# Fitting a nanobody to ParE

A tryptophan sits on a helix of ParE, a plasmid stabilization system protein from Verrucomicrobiae, offering its broad indole ring to a binder. The surrounding site mixes hydrophobic side chains with acidic and basic ones.

The target sequence: MPAKIYPAARERILEVWDYTEKKWGEQQADAYVRELVSEIETVSAQRHRWRPVLDEALKGVYFFRHRHHYVFFRELTKRRLGVISVLHEKMDLPARLREDAGRE

Our starting nanobody, numbered sequentially along the chain like the target: EVQLVESGGGLVQPGGSLTLSCAASGSISSIYIMAWYRQAPGKKRELVAEIIRTILANYMDSVKGRFTISRDNAKNSVYLQMNSLRAEDTAVYYCAARNRFRDDGTPDHWGQGTLVTVSS

Predicted structure:
């Protein structure tokens, strides 16, 4: 079942696309975002890849890594994820994730 | 500069189908999201469907499963396939586009609108 992409995550995907496009062009940006979205759907069926966020305020949030980005999500139903953020590995992950989770 | 021109609106019976088209011209490489909004008489304009590039589509709950948005970069066009139409879908439908640099997520560009009437 296609994942739900929450408003904050939608803006984060724009940031990923924009950064990638500026560095490597439109085709690479589309390819990378397509890979990311495809990986989200794959991971929805692969619970062994789900890593829990170990922050008390973010109980029930999980993540997986795709290349240089972390995808943060909740389980909505079996095989359906709610994506709350996508953050580059070099970002302040705790601060940005709490920010994005509050905008669900 | 981006120009958006809608077509495909009309009168259709309940349960029927329509395809709306929107041709984009101008600086289209700057467009990140294309979308369809609608406005019924006496109501606020509402987001019906949006698509990020050609990749990721989102829909309002009441049209999910009945409407499909798609984008064809070769034709610089976005489409809204509307199936199982209901009287409540009657509205002016607007094509909209958002550049990659927006503060509040509102569209930067709007088409003129195309009327869809669902009536027996």
């Amino acid at each position: 079942m296609p994942a739900k992409i929450y408003p904050a995550a939608r803006e984060r995907i724009l940031e990923v696309w924009d950064y990638t496009e500026k560095k490597w062009g439109e085709q690479q940006a589309d390819a990378y975002v397509r890979e990311l979205v495809s990986e989200i759907e794959t991971v929805s069926a692969q619970r062994h890849r789900w890593r829990p966020v170990l922050d008390e305020a973010l109980k029930g949030v999980y993540f997986f890594r795709h290349r240089h980005h972390y995808v943060f999500f909740r389980e909505l139903t079996k095989r359906r994820l709610g994506v709350i953020s996508v953050l580059h590995e070099k970002m302040d992950l705790p601060a940005r994730l709490r920010e994005d989770a509050g905008r669900e | 500069e981006v120009q958006l021109v809608e077509s495909g609106g009309g009168l259709v019976q309940p349960g029927g189908s329509l395809t709306l088209s929107c041709a984009a011209s101008g600086s289209i490489s700057s467009i990140y999201i294309m979308a369809w909004y609608r406005q019924a008489p006496g109501k606020k304009r509402e987001l019906v469907a949006e698509i990020i590039r050609t990749i990721l589509a989102n829909y309002m709950d009441s049209v999910k499963g009945r409407f499909t948005i798609s984008r064809d970069n070769a034709k610089n066009s976005v489409y809204l396939q509307m199936n199982s139409l209901r009287a409540e879908d009657t509205a002016v439908y607007y094509c909209a586009a958002r550049n990659r640099f927006r503060d509040d997520g509102t569209p930067d560009h709007w088409g003129q609108g195309t009327l869809v009437t669902v009536s027996s």

That tryptophan is the target's Trp17. At the start, binder Tyr32 and Arg53 lie against it, while binder Glu50 pairs with target Arg10. Every structure and every effect on binding described here is computed rather than measured. Each mutant is made from, and compared with, the best design so far, which we call the parent.

## 1. Y32N

Is the nanobody a worse binder after Y32N than its parent?

Prediction: No, it binds better.

In CDR1, Tyr32 touches target Leu14 and Trp17 and hydrogen-bonds to the Leu14 backbone. The smaller asparagine keeps only the packing against Leu14, and salt bridges to target Asp30 and Glu11 disappear elsewhere. The contacts do not explain the gain. We carry Y32N forward.

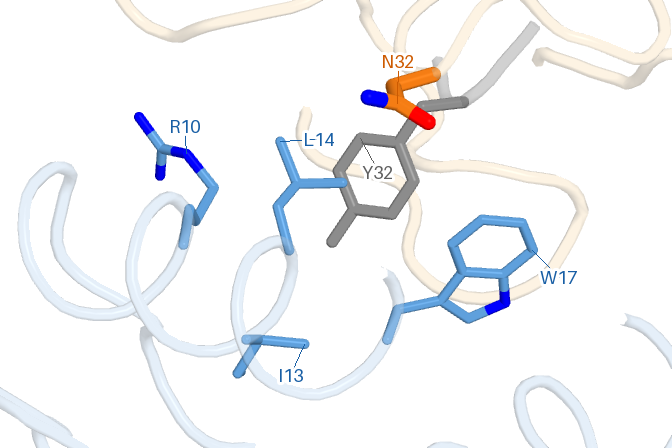
Y32N, with the old side chain gray, the new one orange, and target Arg10, Ile13, Leu14 and Trp17 blue. The close-ups each come from a single predicted structure, whose polar contacts are dashed; only those that persist from model to model count as bonds in the text.

## 2. I52F/N58I

Which direction does binding move with I52F/N58I?

Prediction: Upward.

In CDR2, Ile52 rests against target Arg10, whereas Phe52 reaches Leu14 and Trp17, good nonpolar partners for an aromatic ring. Binder Ile58 now leans on Arg10, which Asn58 only grazes. Together they probably bury more hydrophobic surface, though we cannot divide the credit. Both join the parent.

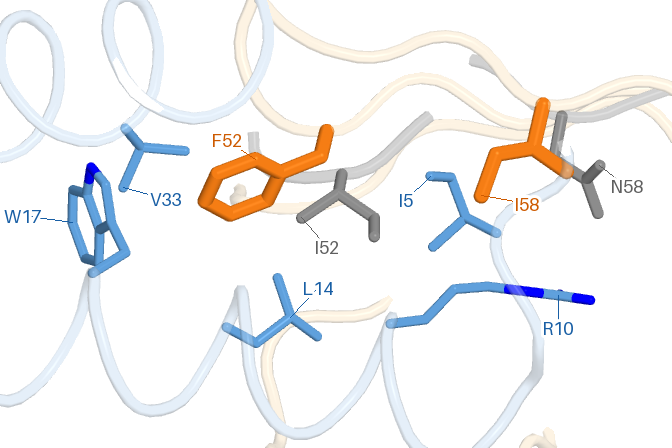
I52F/N58I with target Ile5, Arg10, Leu14, Trp17 and Val33.

## 3. R53K

Suppose we introduce R53K. What happens to binding?

Prediction: It probably weakens.

Binder Arg53 lies against target Trp17 and Glu26 and forms salt bridges with Glu26 and Asp30. Lysine keeps both bridges and the Trp17 contact but loses the packing against Glu26. Charge alone seems insufficient: arginine's flat guanidinium may fit better between a ring and two carboxylates. Arg53 stays.

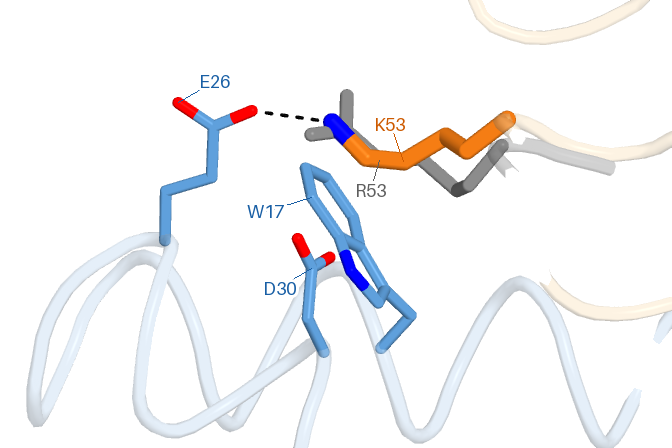
R53K with target Trp17, Glu26 and Asp30.

## 4. I33G

Does I33G impair binding to ParE?

Prediction: Yes, binding is impaired.

Ile33 in CDR1 meets target Leu14, and glycine has no side chain to replace that hydrophobic contact. It may also loosen the loop. Elsewhere, binder Thr54 loses its hydrogen bond to target Arg34. We keep the parent.

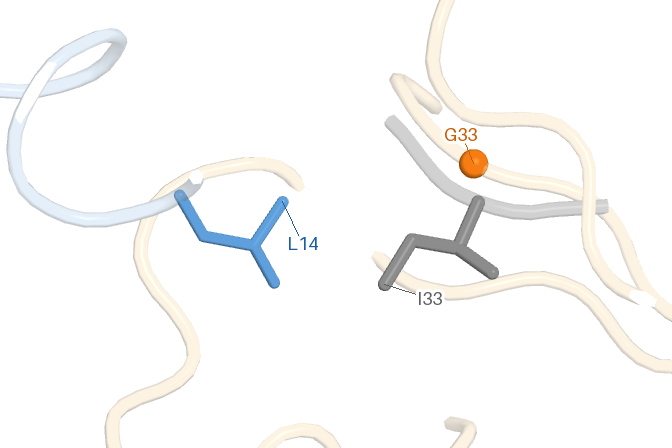
I33G beside target Leu14.

## 5. R53N

Does R53N make a worse binder than the parent?

Prediction: Yes, it binds far worse.

Asparagine is short and neutral, so it presumably cannot span target Trp17, Glu26 and Asp30 as binder Arg53 does. The mutant cannot be placed reliably on ParE, leaving no new contacts to inspect. We discard it.

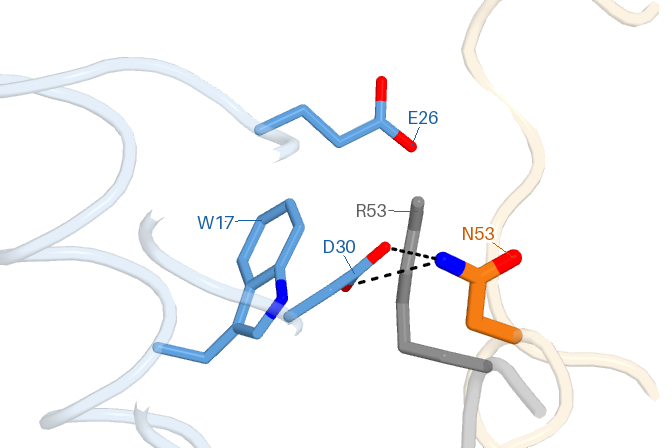
R53N with target Trp17, Glu26 and Asp30.

## 6. N32Y/F101Y

Which way does binding go with N32Y/F101Y?

Prediction: Downward.

Binder Asn32 only brushes target Trp17, while the restored tyrosine settles against it and hydrogen-bonds to Asp18. In CDR3, Tyr101 keeps the phenylalanine's contact with target Leu14 and adds Asp18. However, binder Arg98 now approaches the like-charged target Arg10, and packing against target Glu26 and Ile5 is lost. These changes may offset the new contacts, but we cannot blame either substitution alone. Neither is kept.

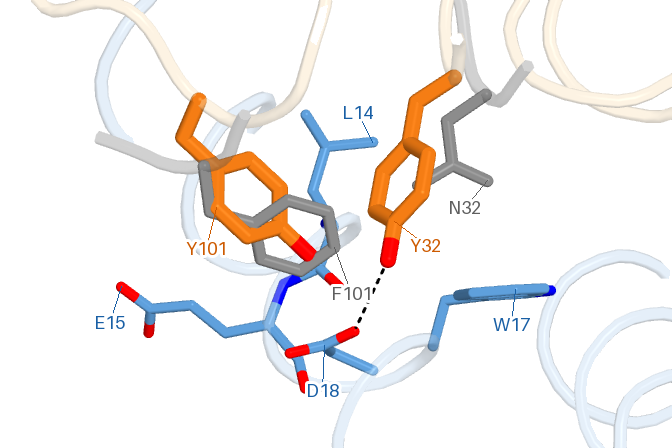
N32Y/F101Y with target Leu14, Glu15, Trp17 and Asp18.

## 7. I31K

Suppose the nanobody receives I31K. How does binding respond?

Prediction: It likely improves.

Ile31 in CDR1 has no lasting contact with ParE. Lysine lies against target Trp17 and forms salt bridges with Glu21 and Glu26, so a hydrocarbon stem with a positive tip appears well matched here. The pose also shifts: binder Leu56 moves from target Ile5 to Ile13, and binder Asp61 pairs with target Lys4. This mutant becomes the parent.

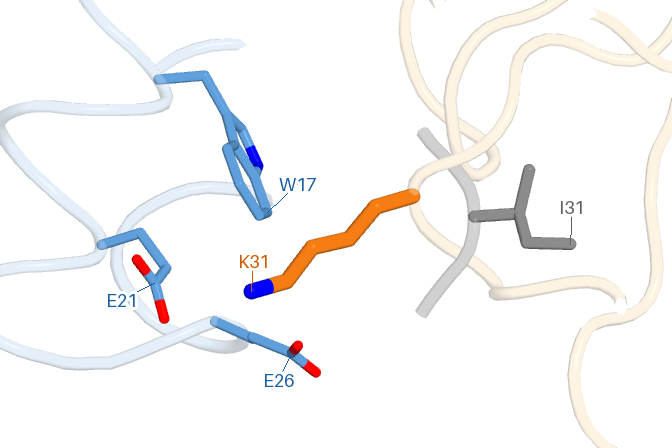
I31K with target Trp17, Glu21 and Glu26.

## 8. N32Y/T106S

Does N32Y/T106S impair binding?

Prediction: No, binding is left about the same.

Neither binder position engages ParE steadily, before or after, although binder Lys31 loses its bridge to target Glu26. In the shifted pose, the choice between asparagine and tyrosine at 32 seems to matter little. The parent stands.

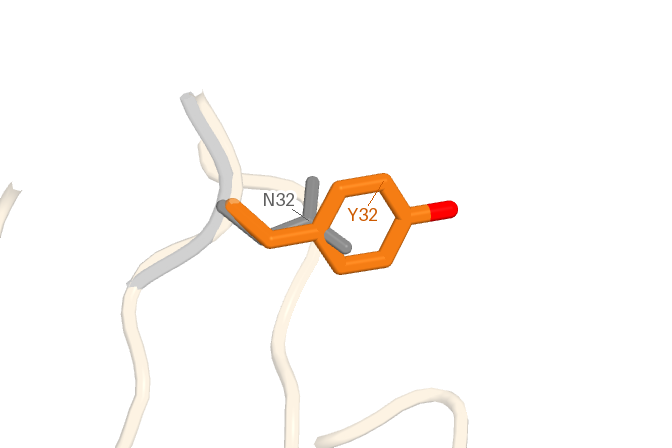
N32Y, with no target residue near enough to draw.

## 9. I55E/L56M

Is the I55E/L56M mutant a worse binder than its parent?

Prediction: Yes, much worse.

In the parent's CDR2, Ile55 nestles among target Asp30, Val33 and Arg34, and Leu56 touches target Ile13. No trustworthy arrangement emerges for the mutant. Burying a carboxylate beside Asp30 is plausibly costly, but the methionine may contribute too. We drop both.

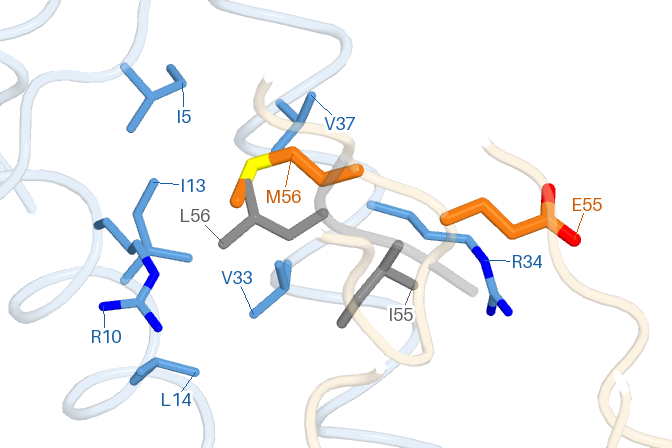
I55E/L56M with target residues including Ile13, Val33, Arg34 and Val37.

## 10. S29N/F101Y

Where does binding move with S29N/F101Y?

Prediction: Nowhere; it stays essentially flat.

Binder positions 29 and 101 make no persistent contact with ParE in either design, which probably explains their tolerance. Phe101 has already left target Leu14 in the pose shift. Neither substitution is adopted here.

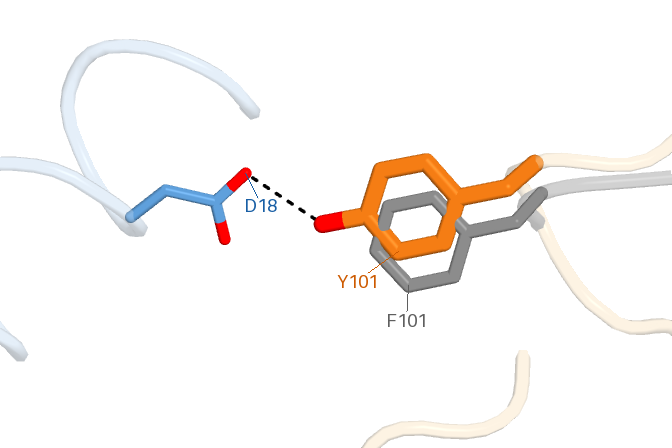
F101Y with target Asp18.

## 11. D104P

Suppose D104P goes into CDR3. What becomes of binding?

Prediction: Probably little change at all.

Binder Asp104 has no stable partner on ParE, and proline only skims target Arg10. Binder Lys31 loses its bridge to target Glu26, and binder Arg100 its packing against target Leu14, with little apparent cost. We retain Asp104.

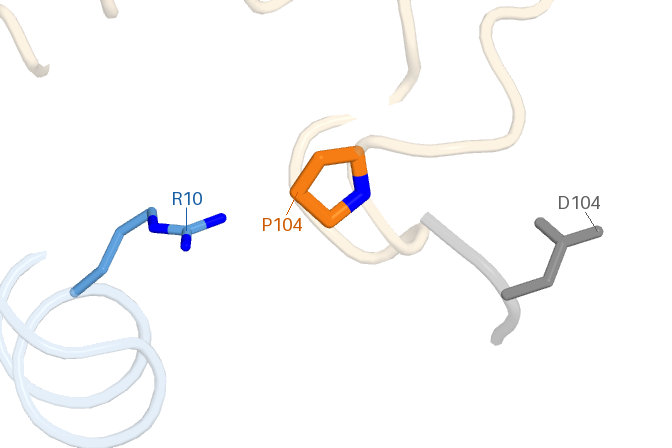
D104P near target Arg10, with the old binder laid onto the new pose.

## 12. S29N/I33F/T106S/P107A

Does S29N/I33F/T106S/P107A impair binding?

Prediction: No, it improves binding.

Binder Ile33 now scarcely reaches target Arg10, while the larger Phe33 presses against both Arg10 and Leu14. The other three positions make no steady contact before or after, and some contacts with target Glu26 are lost. Better filling at 33 is a plausible reason, consistent with the glycine result, but I33F is never tested alone, and removing Pro107 could alter CDR3. All four go forward.

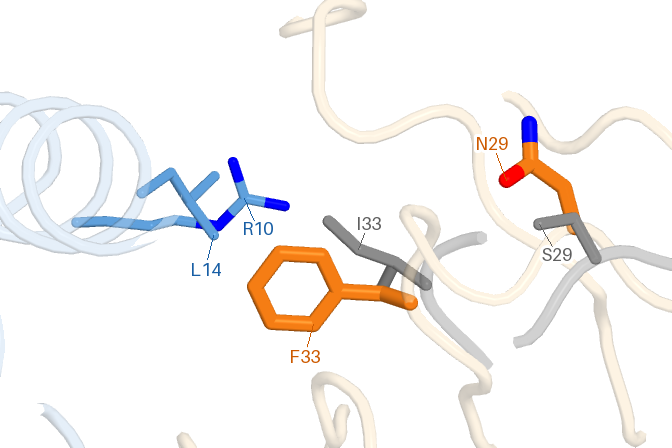
I33F and S29N with target Arg10 and Leu14.

## 13. F33W/F52V

Is the nanobody a worse binder after F33W/F52V?

Prediction: Yes, by a wide margin.

The parent's two phenylalanines share target Leu14, with Phe33 also covering Arg10 and Phe52 covering Trp17. The mutant's position on ParE is uncertain. Tryptophan may crowd one site, valine may underfill the other, or both. The phenylalanines remain.

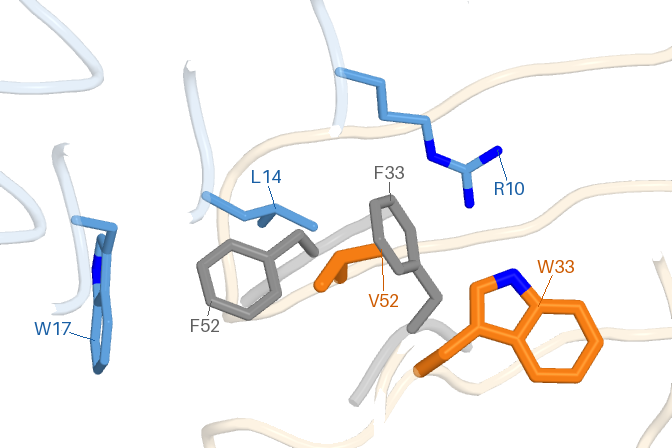
F33W/F52V with target Arg10, Leu14 and Trp17.

## 14. R53Y/T54D

Which direction does R53Y/T54D take binding?

Prediction: Steeply downward.

In the parent, Arg53 bridges to target Glu26 and Asp30, and Thr54 hydrogen-bonds to target Arg34. Without a dependable mutant complex, we can only infer that removing a positive charge and adding a negative one suits this acidic patch poorly. Neither is kept.

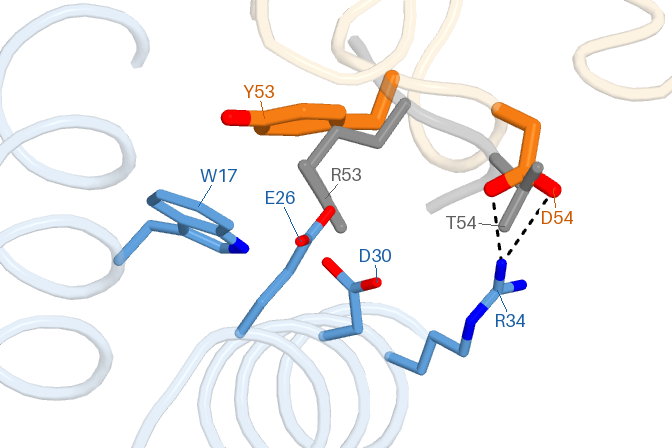
R53Y/T54D with target Trp17, Glu26, Asp30 and Arg34.

## 15. E50R/I55L/L56V/R100K

Suppose we make E50R/I55L/L56V/R100K. What happens to binding?

Prediction: It probably weakens greatly.

Binder Glu50 pairs with target Arg10, so arginine there could turn attraction into repulsion. Binder Ile55 and Leu56 supply packing around target Val33 and Ile13, while binder Arg100 engages target Arg10, Leu14 and Asp18. Even conservative substitutions might disturb those fits. No convincing bound structure emerges to separate the causes, and the parent stays.

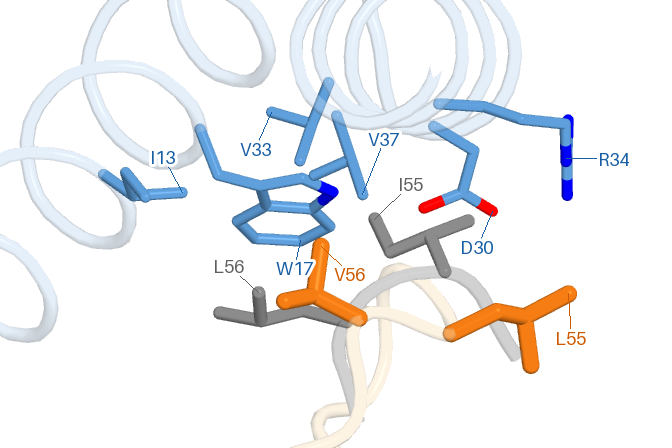
I55L and L56V laid onto the parent's pose, with target residues including Ile13, Asp30, Val33 and Arg34.

## 16. F52I/R53D/I55Y/I58W

Does F52I/R53D/I55Y/I58W impair binding?

Prediction: Yes, severely.

The nanobody adopts a different pose. Its residues 52 and 53 leave target Trp17: Ile52 meets Val37, and Asp53 hardly reaches Arg34 and Val37. Binder Tyr55 moves to target Ala3, Ile40, Glu41 and Ser44, while binder Trp58 retains target Ile5 and Arg10. Charge reversal and altered bulk may together displace CDR2, and the new contacts apparently do not compensate. We keep none of the four.

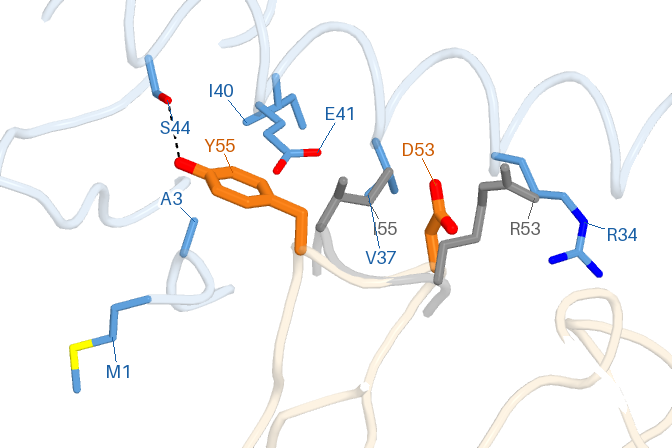
I55Y and R53D with target residues including Ala3, Arg34, Val37 and Ser44, the old binder laid onto the new pose.

## What ParE asks of a binder

The best design is mutant 12, predicted to bind far better than the start through a confidently modelled interface. It carries S29N/I31K/Y32N/I33F/I52F/N58I/T106S/P107A.

Its sequence: EVQLVESGGGLVQPGGSLTLSCAASGSINSKNFMAWYRQAPGKKRELVAEIFRTILAIYMDSVKGRFTISRDNAKNSVYLQMNSLRAEDTAVYYCAARNRFRDDGSADHWGQGTLVTVSS

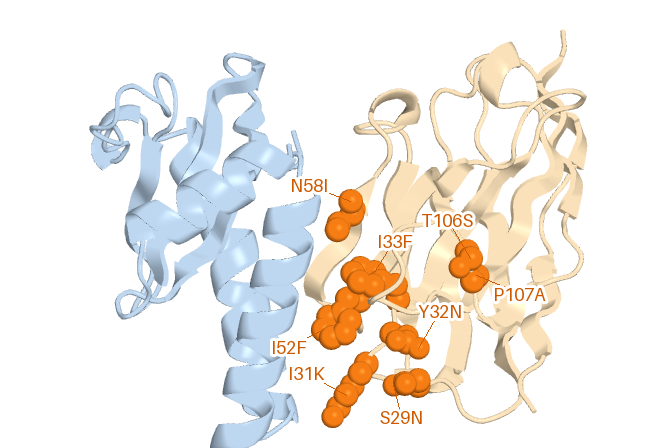
The final complex, with ParE pale blue, the nanobody pale orange and side chains that differ from the start as orange spheres.

The predictions favor long, positive side chains where target Trp17 meets Glu21, Glu26 and Asp30: lysine at binder position 31 and specifically arginine at 53, both supported by single substitutions. Over target Arg10, Leu14 and Trp17, they favor binder Phe33 and Phe52 with aliphatic Ile58 alongside, although that evidence comes from combined substitutions.

The favored design also keeps binder Glu50 opposite target Arg10, Thr54 hydrogen-bonded to target Arg34, hydrophobic Ile55 and Leu56 against target Val33 and Ile13, and Arg100 paired with target Asp18. Binder positions 29, 32, 101, 104 and 106 appear tolerant of the substitutions tried in this pose.

The predictions argue against replacing binder Arg53, stripping the side chain from 33, and combinations that resize both phenylalanines, reverse the charge at 50 or put acids at 53 to 55.